Tuning a nanobody against a YgjP-like metallopeptidase domain

The surface this nanobody covered was a patchwork. The target, a bacterial YgjP-like metallopeptidase domain-containing protein, presented a short helix with exposed glutamates, a neighboring loop containing a tryptophan, and stretches from near both ends of its chain. Every structure and binding effect described here was computed, and nothing was measured.

Target sequence: MLNAVTKKSIAYWDDADDLRWAVRHWASKINVNLAEIHLRLMTQKWASISTRGRLTLNTELLEVPRHLGEYVIVHELVHLLVPNHGKVFKSFMSAYMPDWEVCDDALKDYVAIAR

Starting nanobody, numbered sequentially along the chain: QVQLVESGGGSVQAGGSLRLSCAASGNTFSTVAFGWFRQAPGKEREGVAALLSRAGITYYADSVKGRFTVSLDNAKNTVYLQMNSLKPEDTALYYCAAGERVRFGLYLPEEAYDYWGQGTQVTVSA

Here is the predicted structure of the unmutated complex.
């Protein structure tokens, strides 16, 4: 029997604007400034962020559960605070999203890695 | 687990139109993409069009862009391929396919798809 914490309803994104709202929500919570938010089709990754705060999200995130897309958003935004994936990065991720490692593993099930 | 049944094939003269239907049934909530493929006699099966089930993004082979339109009716779990300005080279057996994984834009290759229909014949005469 799954406990209530792990039984979050599987919810998806309503549309691209839903993604943009989630980005702004998380940027506020993490206290970082974004210069731009772009959605586009990307061929090899879910997202990218520049040091100046230009966030690009793969529109295909609309095809994954909302919580996994939020993980991608939080992951990119934390890079504005910490550029590498060391201990400090992991500490920020754990503070904002305690289940982030579970999300990272689960996201692999939603993509077939192909050339 | 997902069953796909194509219909709407037939014979038409060049310049004409046909609409293919693909009724999807079974456990379709995990479907990421629907694709249309075709195989002409003596040729390999090729991707023609694809549609992402939630985002609604579409992909087309260059040979059909502007003439074919893929769409999805969520209420009926049915994917359509509207084929306009048909040419004799569009003659083929057309297959519907469904895939369950994100492929980062690579939705015309057959490898993107896990389930296949039996096909419906389209014949375009000069």
């Amino acid at each position: 029997m799954l406990n209530a914490v792990t039984k979050k309803s599987i919810a998806y994104w309503d549309d691209a604007d839903d993604l943009r709202w989630a980005v702004r929500h998380w940027a506020s919570k993490i206290n970082v400034n974004l210069a731009e938010i772009h959605l586009r089709l990307m061929t090899q990754k879910w997202a990218s962020i520049s040091t100046r705060g230009r966030l690009t999200l793969n529109t295909e995130l609309l095809e994954v559960p909302r919580h996994l897309g939020e993980y991608v958003i939080v992951h990119e935004l934390v890079h504005l605070l910490v550029p590498n994936h060391g201990k400090v990065f992991k500490s920020f991720m754990s503070a904002y999203m305690p289940d982030w490692e579970v999300c990272d593993d689960a996201l692999k099930d939603y993509v077939a890695i192909a050339r | 687990q997902v069953q796909l049944v194509e219909s709407g094939g037939g014979s038409v003269q060049a310049g004409g139109s046909l609409r293919l239907s693909c009724a999807a049934s079974g456990n379709t909530f995990s479907t990421v993409a629907f694709g249309w493929f075709r195989q002409a006699p003596g040729k390999e099966r090729e991707g023609v069009a694809a549609l992402l089930s939630r985002a609604g993004i579409t992909y087309y082979a260059d040979s059909v862009k502007g003439r074919f339109t893929v769409s999805l009716d969520n209420a009926k779990n049915t994917v359509y391929l509207q084929m306009n300005s048909l040419k004799p080279e569009d003659t083929a057996l057309y297959y519907c396919a469904a895939g369950e994984r994100v492929r980062f834009g690579l939705y015309l290759p057959e490898e993107a798809y896990d389930y296949w229909g039996q096909g419906t014949q389209v014949t375009v005469s000069a």

At the start, the nanobody's CDR2 loop lay against target L62 and E63, while CDR3 reached target E60, the T43 to W46 loop and the Y110 to A112 stretch. Each mutant was built on the best design so far, called the working design, and compared with it. All mutations below are in the nanobody.

The first mutant was I57→V/P109→E. In CDR2, I57 rested against target L41 and T59, while P109 in CDR3 had no steady contact with the target. Computed binding went up, and this became the working design. The shorter valine kept L41 and let go of T59, E109 made no steady contact either, and nanobody L52 stopped touching target E60. These contacts do not explain the gain, and neither mutation can be credited alone.

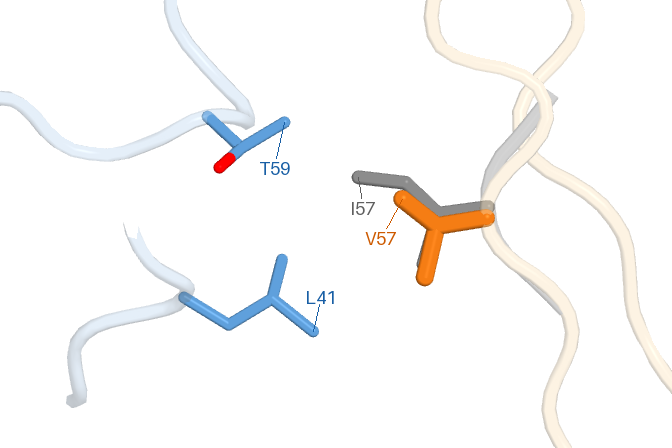
I57→V beside target L41 and T59, with the old side chain in gray, the new one in orange and target residues in blue. Throughout, dashed lines are the polar contacts of just the one model drawn; the description keeps to bonds found in a majority of the models.

A55→S added a hydroxyl to a CDR2 alanine that sat against target L62 and hydrogen-bonded to target E63 through its backbone. The mutant ranked worse. Serine kept both contacts and formed its own hydrogen bond to E63, but nanobody S53 lost its bond to that glutamate. The new bond may simply have displaced an existing one, while putting a polar group beside a leucine.

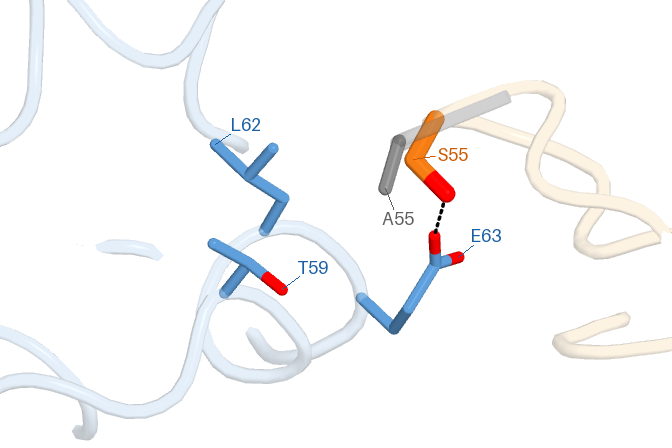
A55→S with target T59, L62 and E63.

R103→W/Y107→L changed two CDR3 residues. R103 lay against target A112, and Y107 both leaned on target E60 and hydrogen-bonded to it. The predicted effect was strongly negative, and the nanobody could no longer be placed on the target with confidence. Leucine has no hydroxyl to offer E60, and tryptophan removes a positive charge, so either could have been responsible.

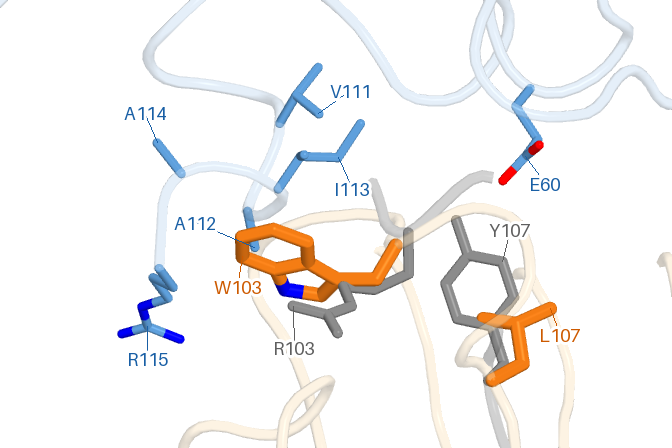
R103→W/Y107→L laid onto the earlier design's pose, with target E60 and V111 to R115.

G105→N gave a side chain to a CDR3 glycine whose backbone hydrogen-bonded to target E60. Computed binding stayed about level, and the working design was unchanged. Asparagine preserved the backbone bond, although F29 in CDR1 lost its contact with target K7. The position apparently had room for this side chain but gained nothing from it.

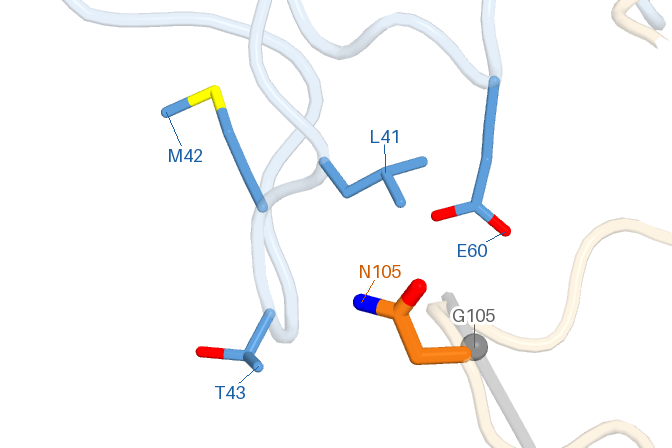
G105→N with target L41, M42, T43 and E60.

In the working design, S30 of CDR1 hydrogen-bonded to target K7. F104 of CDR3 nestled among target T43, Q44, K45, W46 and V111, with a backbone hydrogen bond to E60. Changing both, as S30→G/F104→I, sent computed binding sharply down and left no reliable model of the complex. A branched isoleucine may fill that site less well than a flat ring, though the glycine could also have contributed.

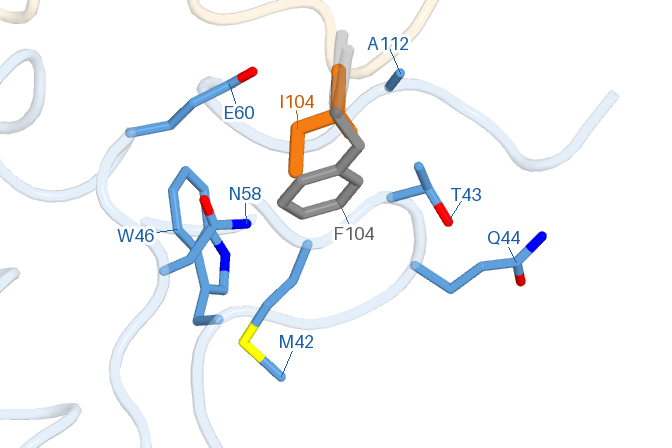
F104→I among target T43, Q44, W46, E60 and A112.

G105→A returned to the glycine whose backbone bonded to target E60, this time adding only a methyl group. It scored far below the working design, with no dependable binding position. Size alone is a poor explanation, since the larger asparagine was tolerated. Glycine and asparagine both adopt backbone angles that are awkward for alanine, so the loop may need such a turn here to face E60.

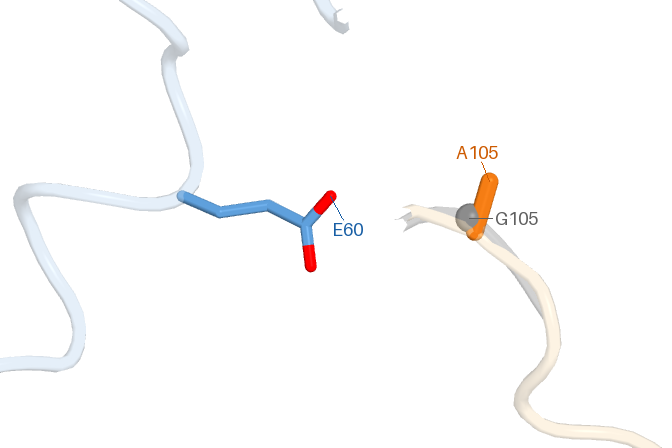
G105→A beside target E60.

A55→L/F104→L put leucines at the alanine beside target L62 and E63 and at the phenylalanine against the target's T43 to W46 loop. The pair was computed to be highly unfavorable, and its placement was uncertain. Leucine might crowd the helix at position 55 or fail to match the ring's broad surface at 104. Their effects could not be separated.

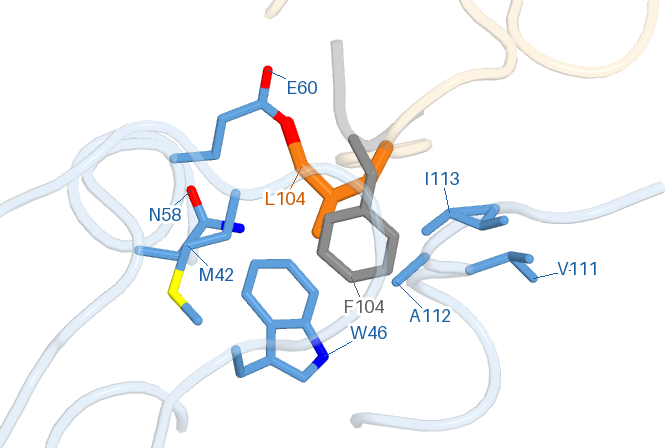
F104→L with target M42, W46, E60 and V111 to I113.

S30→W/L52→M replaced the serine bonded to target K7 and a CDR2 leucine that lay against target E63. This mutant ranked much worse, and no trustworthy complex emerged. A bulky tryptophan may not fit near K7, or a flexible methionine may support the CDR2 contacts less well than leucine.

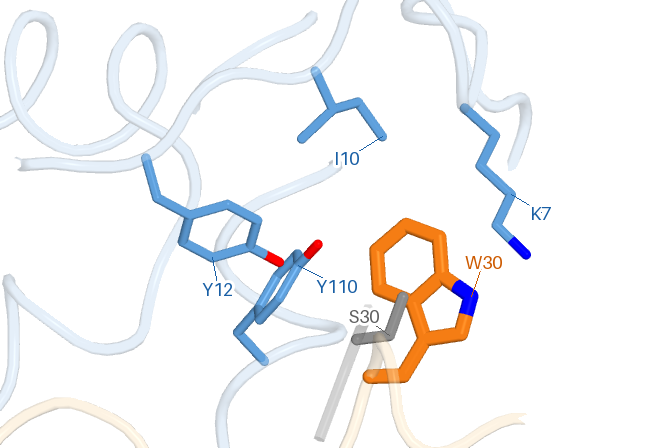
S30→W with target K7, I10, Y12 and Y110.

V102→S altered a CDR3 valine that touched target W46 and E60 and made backbone-to-backbone hydrogen bonds with target Y110 and A112. The predicted effect was negative. Serine held on to W46 and A112 but lost the E60 contact and the Y110 bond, while nanobody L52 regained its contact with E60. Valine favors an extended backbone and offers a nonpolar surface to tryptophan, so it probably held this segment in place better.

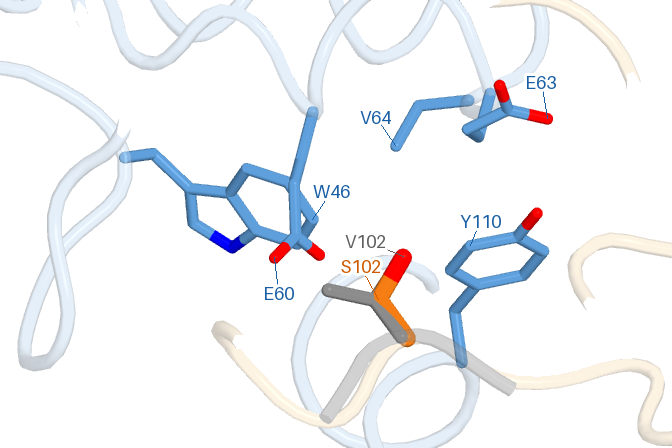
V102→S with target W46, E60, E63, V64 and Y110.

S30→K put a lysine in place of the serine that hydrogen-bonded to target K7. The mutant scored about the same as the working design and was not carried forward. The new lysine had no lasting contact with the target, which suggests that the serine's bond was dispensable. It also makes loss of that bond an unlikely explanation for the two double mutants that changed S30.

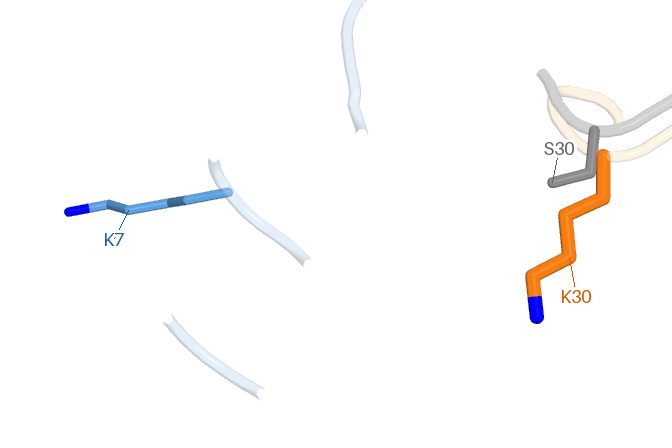
S30→K near target K7.

Y59→T/R103→D combined a change at nanobody Y59, which only grazed target L41, with a charge reversal at the arginine against target A112. Computed binding fell steeply, and the nanobody had no well-defined position. An aspartate may be unwelcome near an acidic patch, but the tyrosine could also have been supporting the nanobody's own loops.

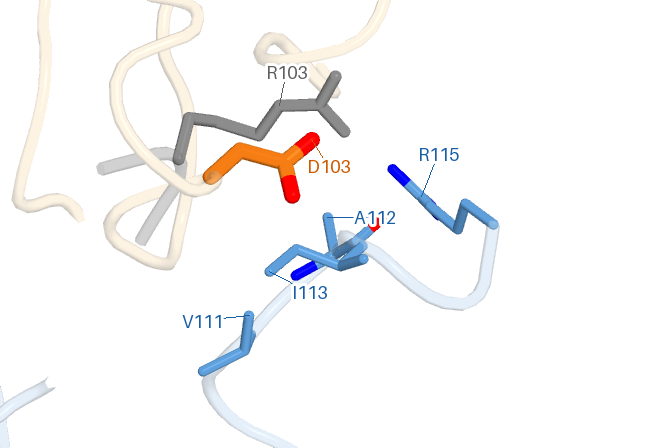
R103→D laid onto the earlier design's pose, with target V111, A112, I113 and R115.

R54→G/Y107→R changed a residue at each of the helix's two contacted glutamates. R54 in CDR2 lay against target Y12 and E63 and bonded to E63 through its backbone, while Y107 held target E60. The predicted effect was large and negative, with no convincing arrangement of the two proteins. Glycine gives up all of the arginine's side-chain packing, and a new positive charge near E60 evidently did not rescue the pair.

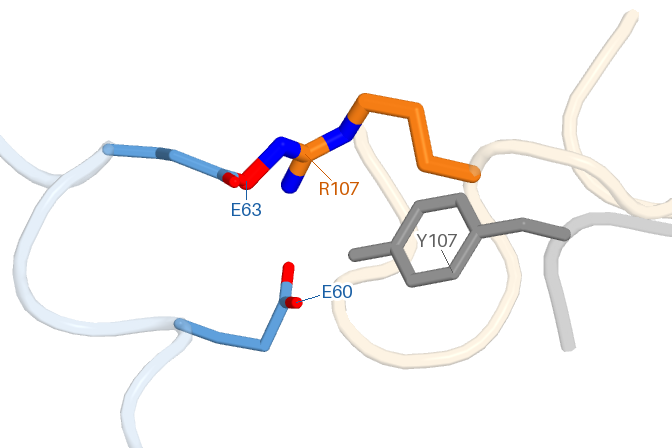
Y107→R with target E60 and E63.

R54→H/A55→Y placed rings at the adjacent CDR2 positions that touched target Y12, L62 and E63. It scored well below the working design and could not be positioned reliably. Histidine lacks arginine's reach and is mostly uncharged, while tyrosine may be too large for a spot where alanine sat close to the helix.

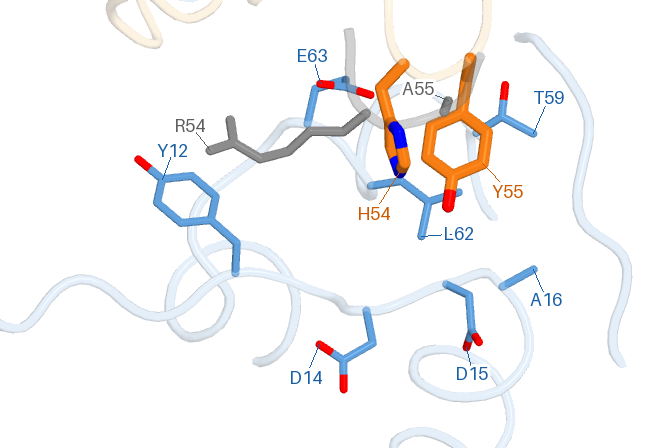
R54→H/A55→Y with target Y12, D14, D15, L62 and E63.

R54→N changed only the arginine lying against target Y12 and E63. This single mutation was computed to be very unfavorable, and it too left the binding position unresolved. Asparagine could in principle make the same backbone hydrogen bond, so the side chain likely mattered. Arginine can lie along a tyrosine ring while bringing positive charge near a glutamate, which a short neutral amide cannot match.

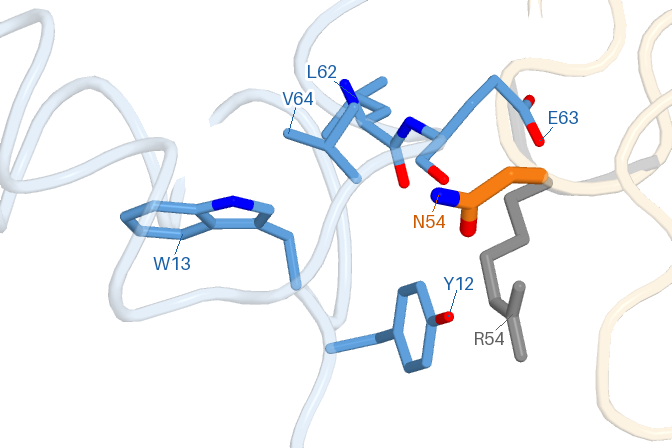
R54→N laid onto the earlier design's pose, with target Y12, W13, L62, E63 and V64.

R54→Y/R103→Y exchanged two arginines for tyrosines, one against target Y12 and E63 and the other against target A112. The mutant ranked far worse, without a credible placement. Although the two changes were not separated, the result fits the idea that position 54 needs arginine's charge and flexibility as well as its bulk.

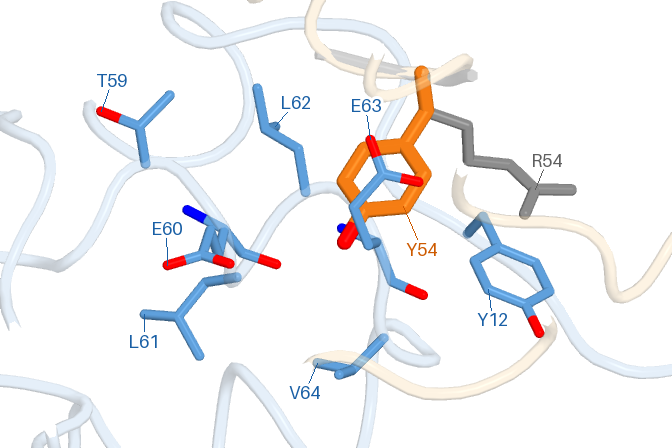
R54→Y laid onto the earlier design's pose, with target Y12 and T59 to V64.

L106→R changed a CDR3 leucine that had no steady contact with the target. Computed binding rose, and this mutant became the working design, retaining V57 and E109. The arginine only brushed target T43, A112 and I113, which hardly accounts for the gain. It may have helped by replacing an exposed nonpolar side chain, or by adding positive charge near an acidic surface.

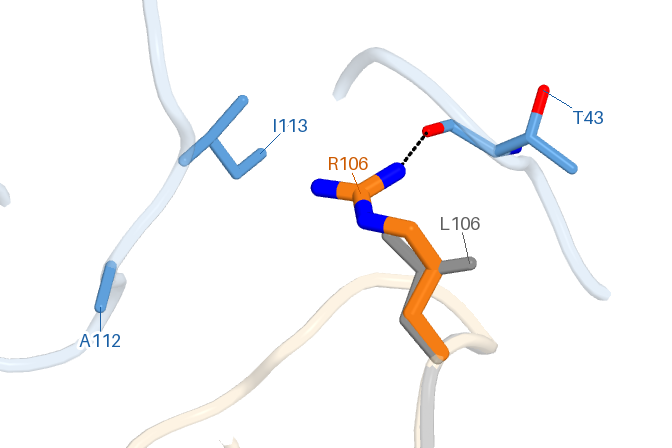
L106→R with target T43, A112 and I113.

L52→I swapped the leucine against target E63 for its isomer. The mutant scored far below the working design. Isoleucine still touched E63, and nanobody R101 gained a contact with target V111, but nanobody A55 lost target L62 and nanobody F104 lost target I113, which it had touched in the working design. Branching closer to the backbone may have nudged both CDR2 and CDR3 out of place.

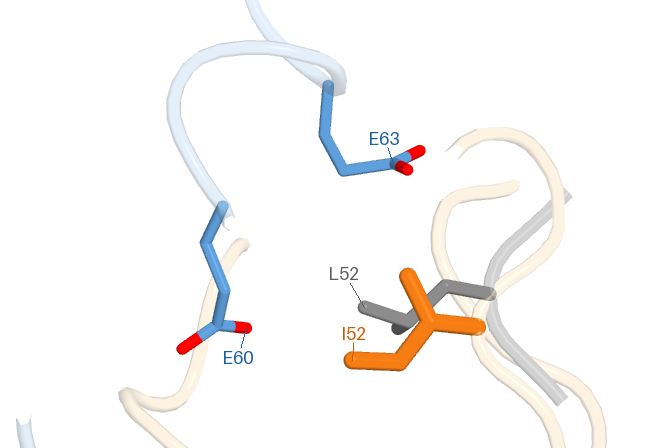
L52→I with target E60 and E63.

The best design overall carried I57→V/L106→R/P109→E. It ranked far better than the starting nanobody, and its predicted interface was moderately confident.

Final sequence: QVQLVESGGGSVQAGGSLRLSCAASGNTFSTVAFGWFRQAPGKEREGVAALLSRAGVTYYADSVKGRFTVSLDNAKNTVYLQMNSLKPEDTALYYCAAGERVRFGRYLEEEAYDYWGQGTQVTVSA

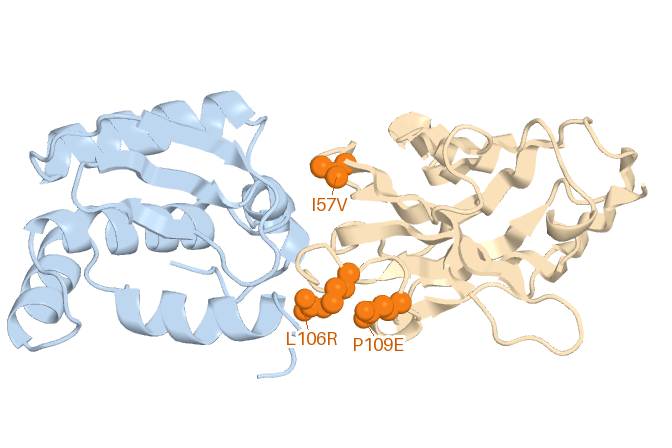
The final complex, with the target in pale blue, the nanobody in pale orange and the side chains that differ from the start as orange spheres.

The predictions favor a binder that surrounds the target's two helix glutamates. Around target E63, that means leucine at 52, a serine at 53 to hydrogen-bond to it, an arginine at 54 that also reaches target Y12, and a small nonpolar alanine at 55 against target L62. Around target E60, they favor valine at 102, which also pairs with the target's backbone at Y110 and A112, and glycine or asparagine at 105. R103, F104 and Y107 look worth keeping for their contacts with target A112, the T43 to W46 loop and E60 respectively, although each was changed only in combination.

The predictions argue against isoleucine at 52, serine at 55 or 102, alanine at 105 and giving up the arginine at 54. The computed gains came at the margins of the interface, from arginine at 106 and from valine at 57 together with glutamate at 109, with the central side chains left as they were.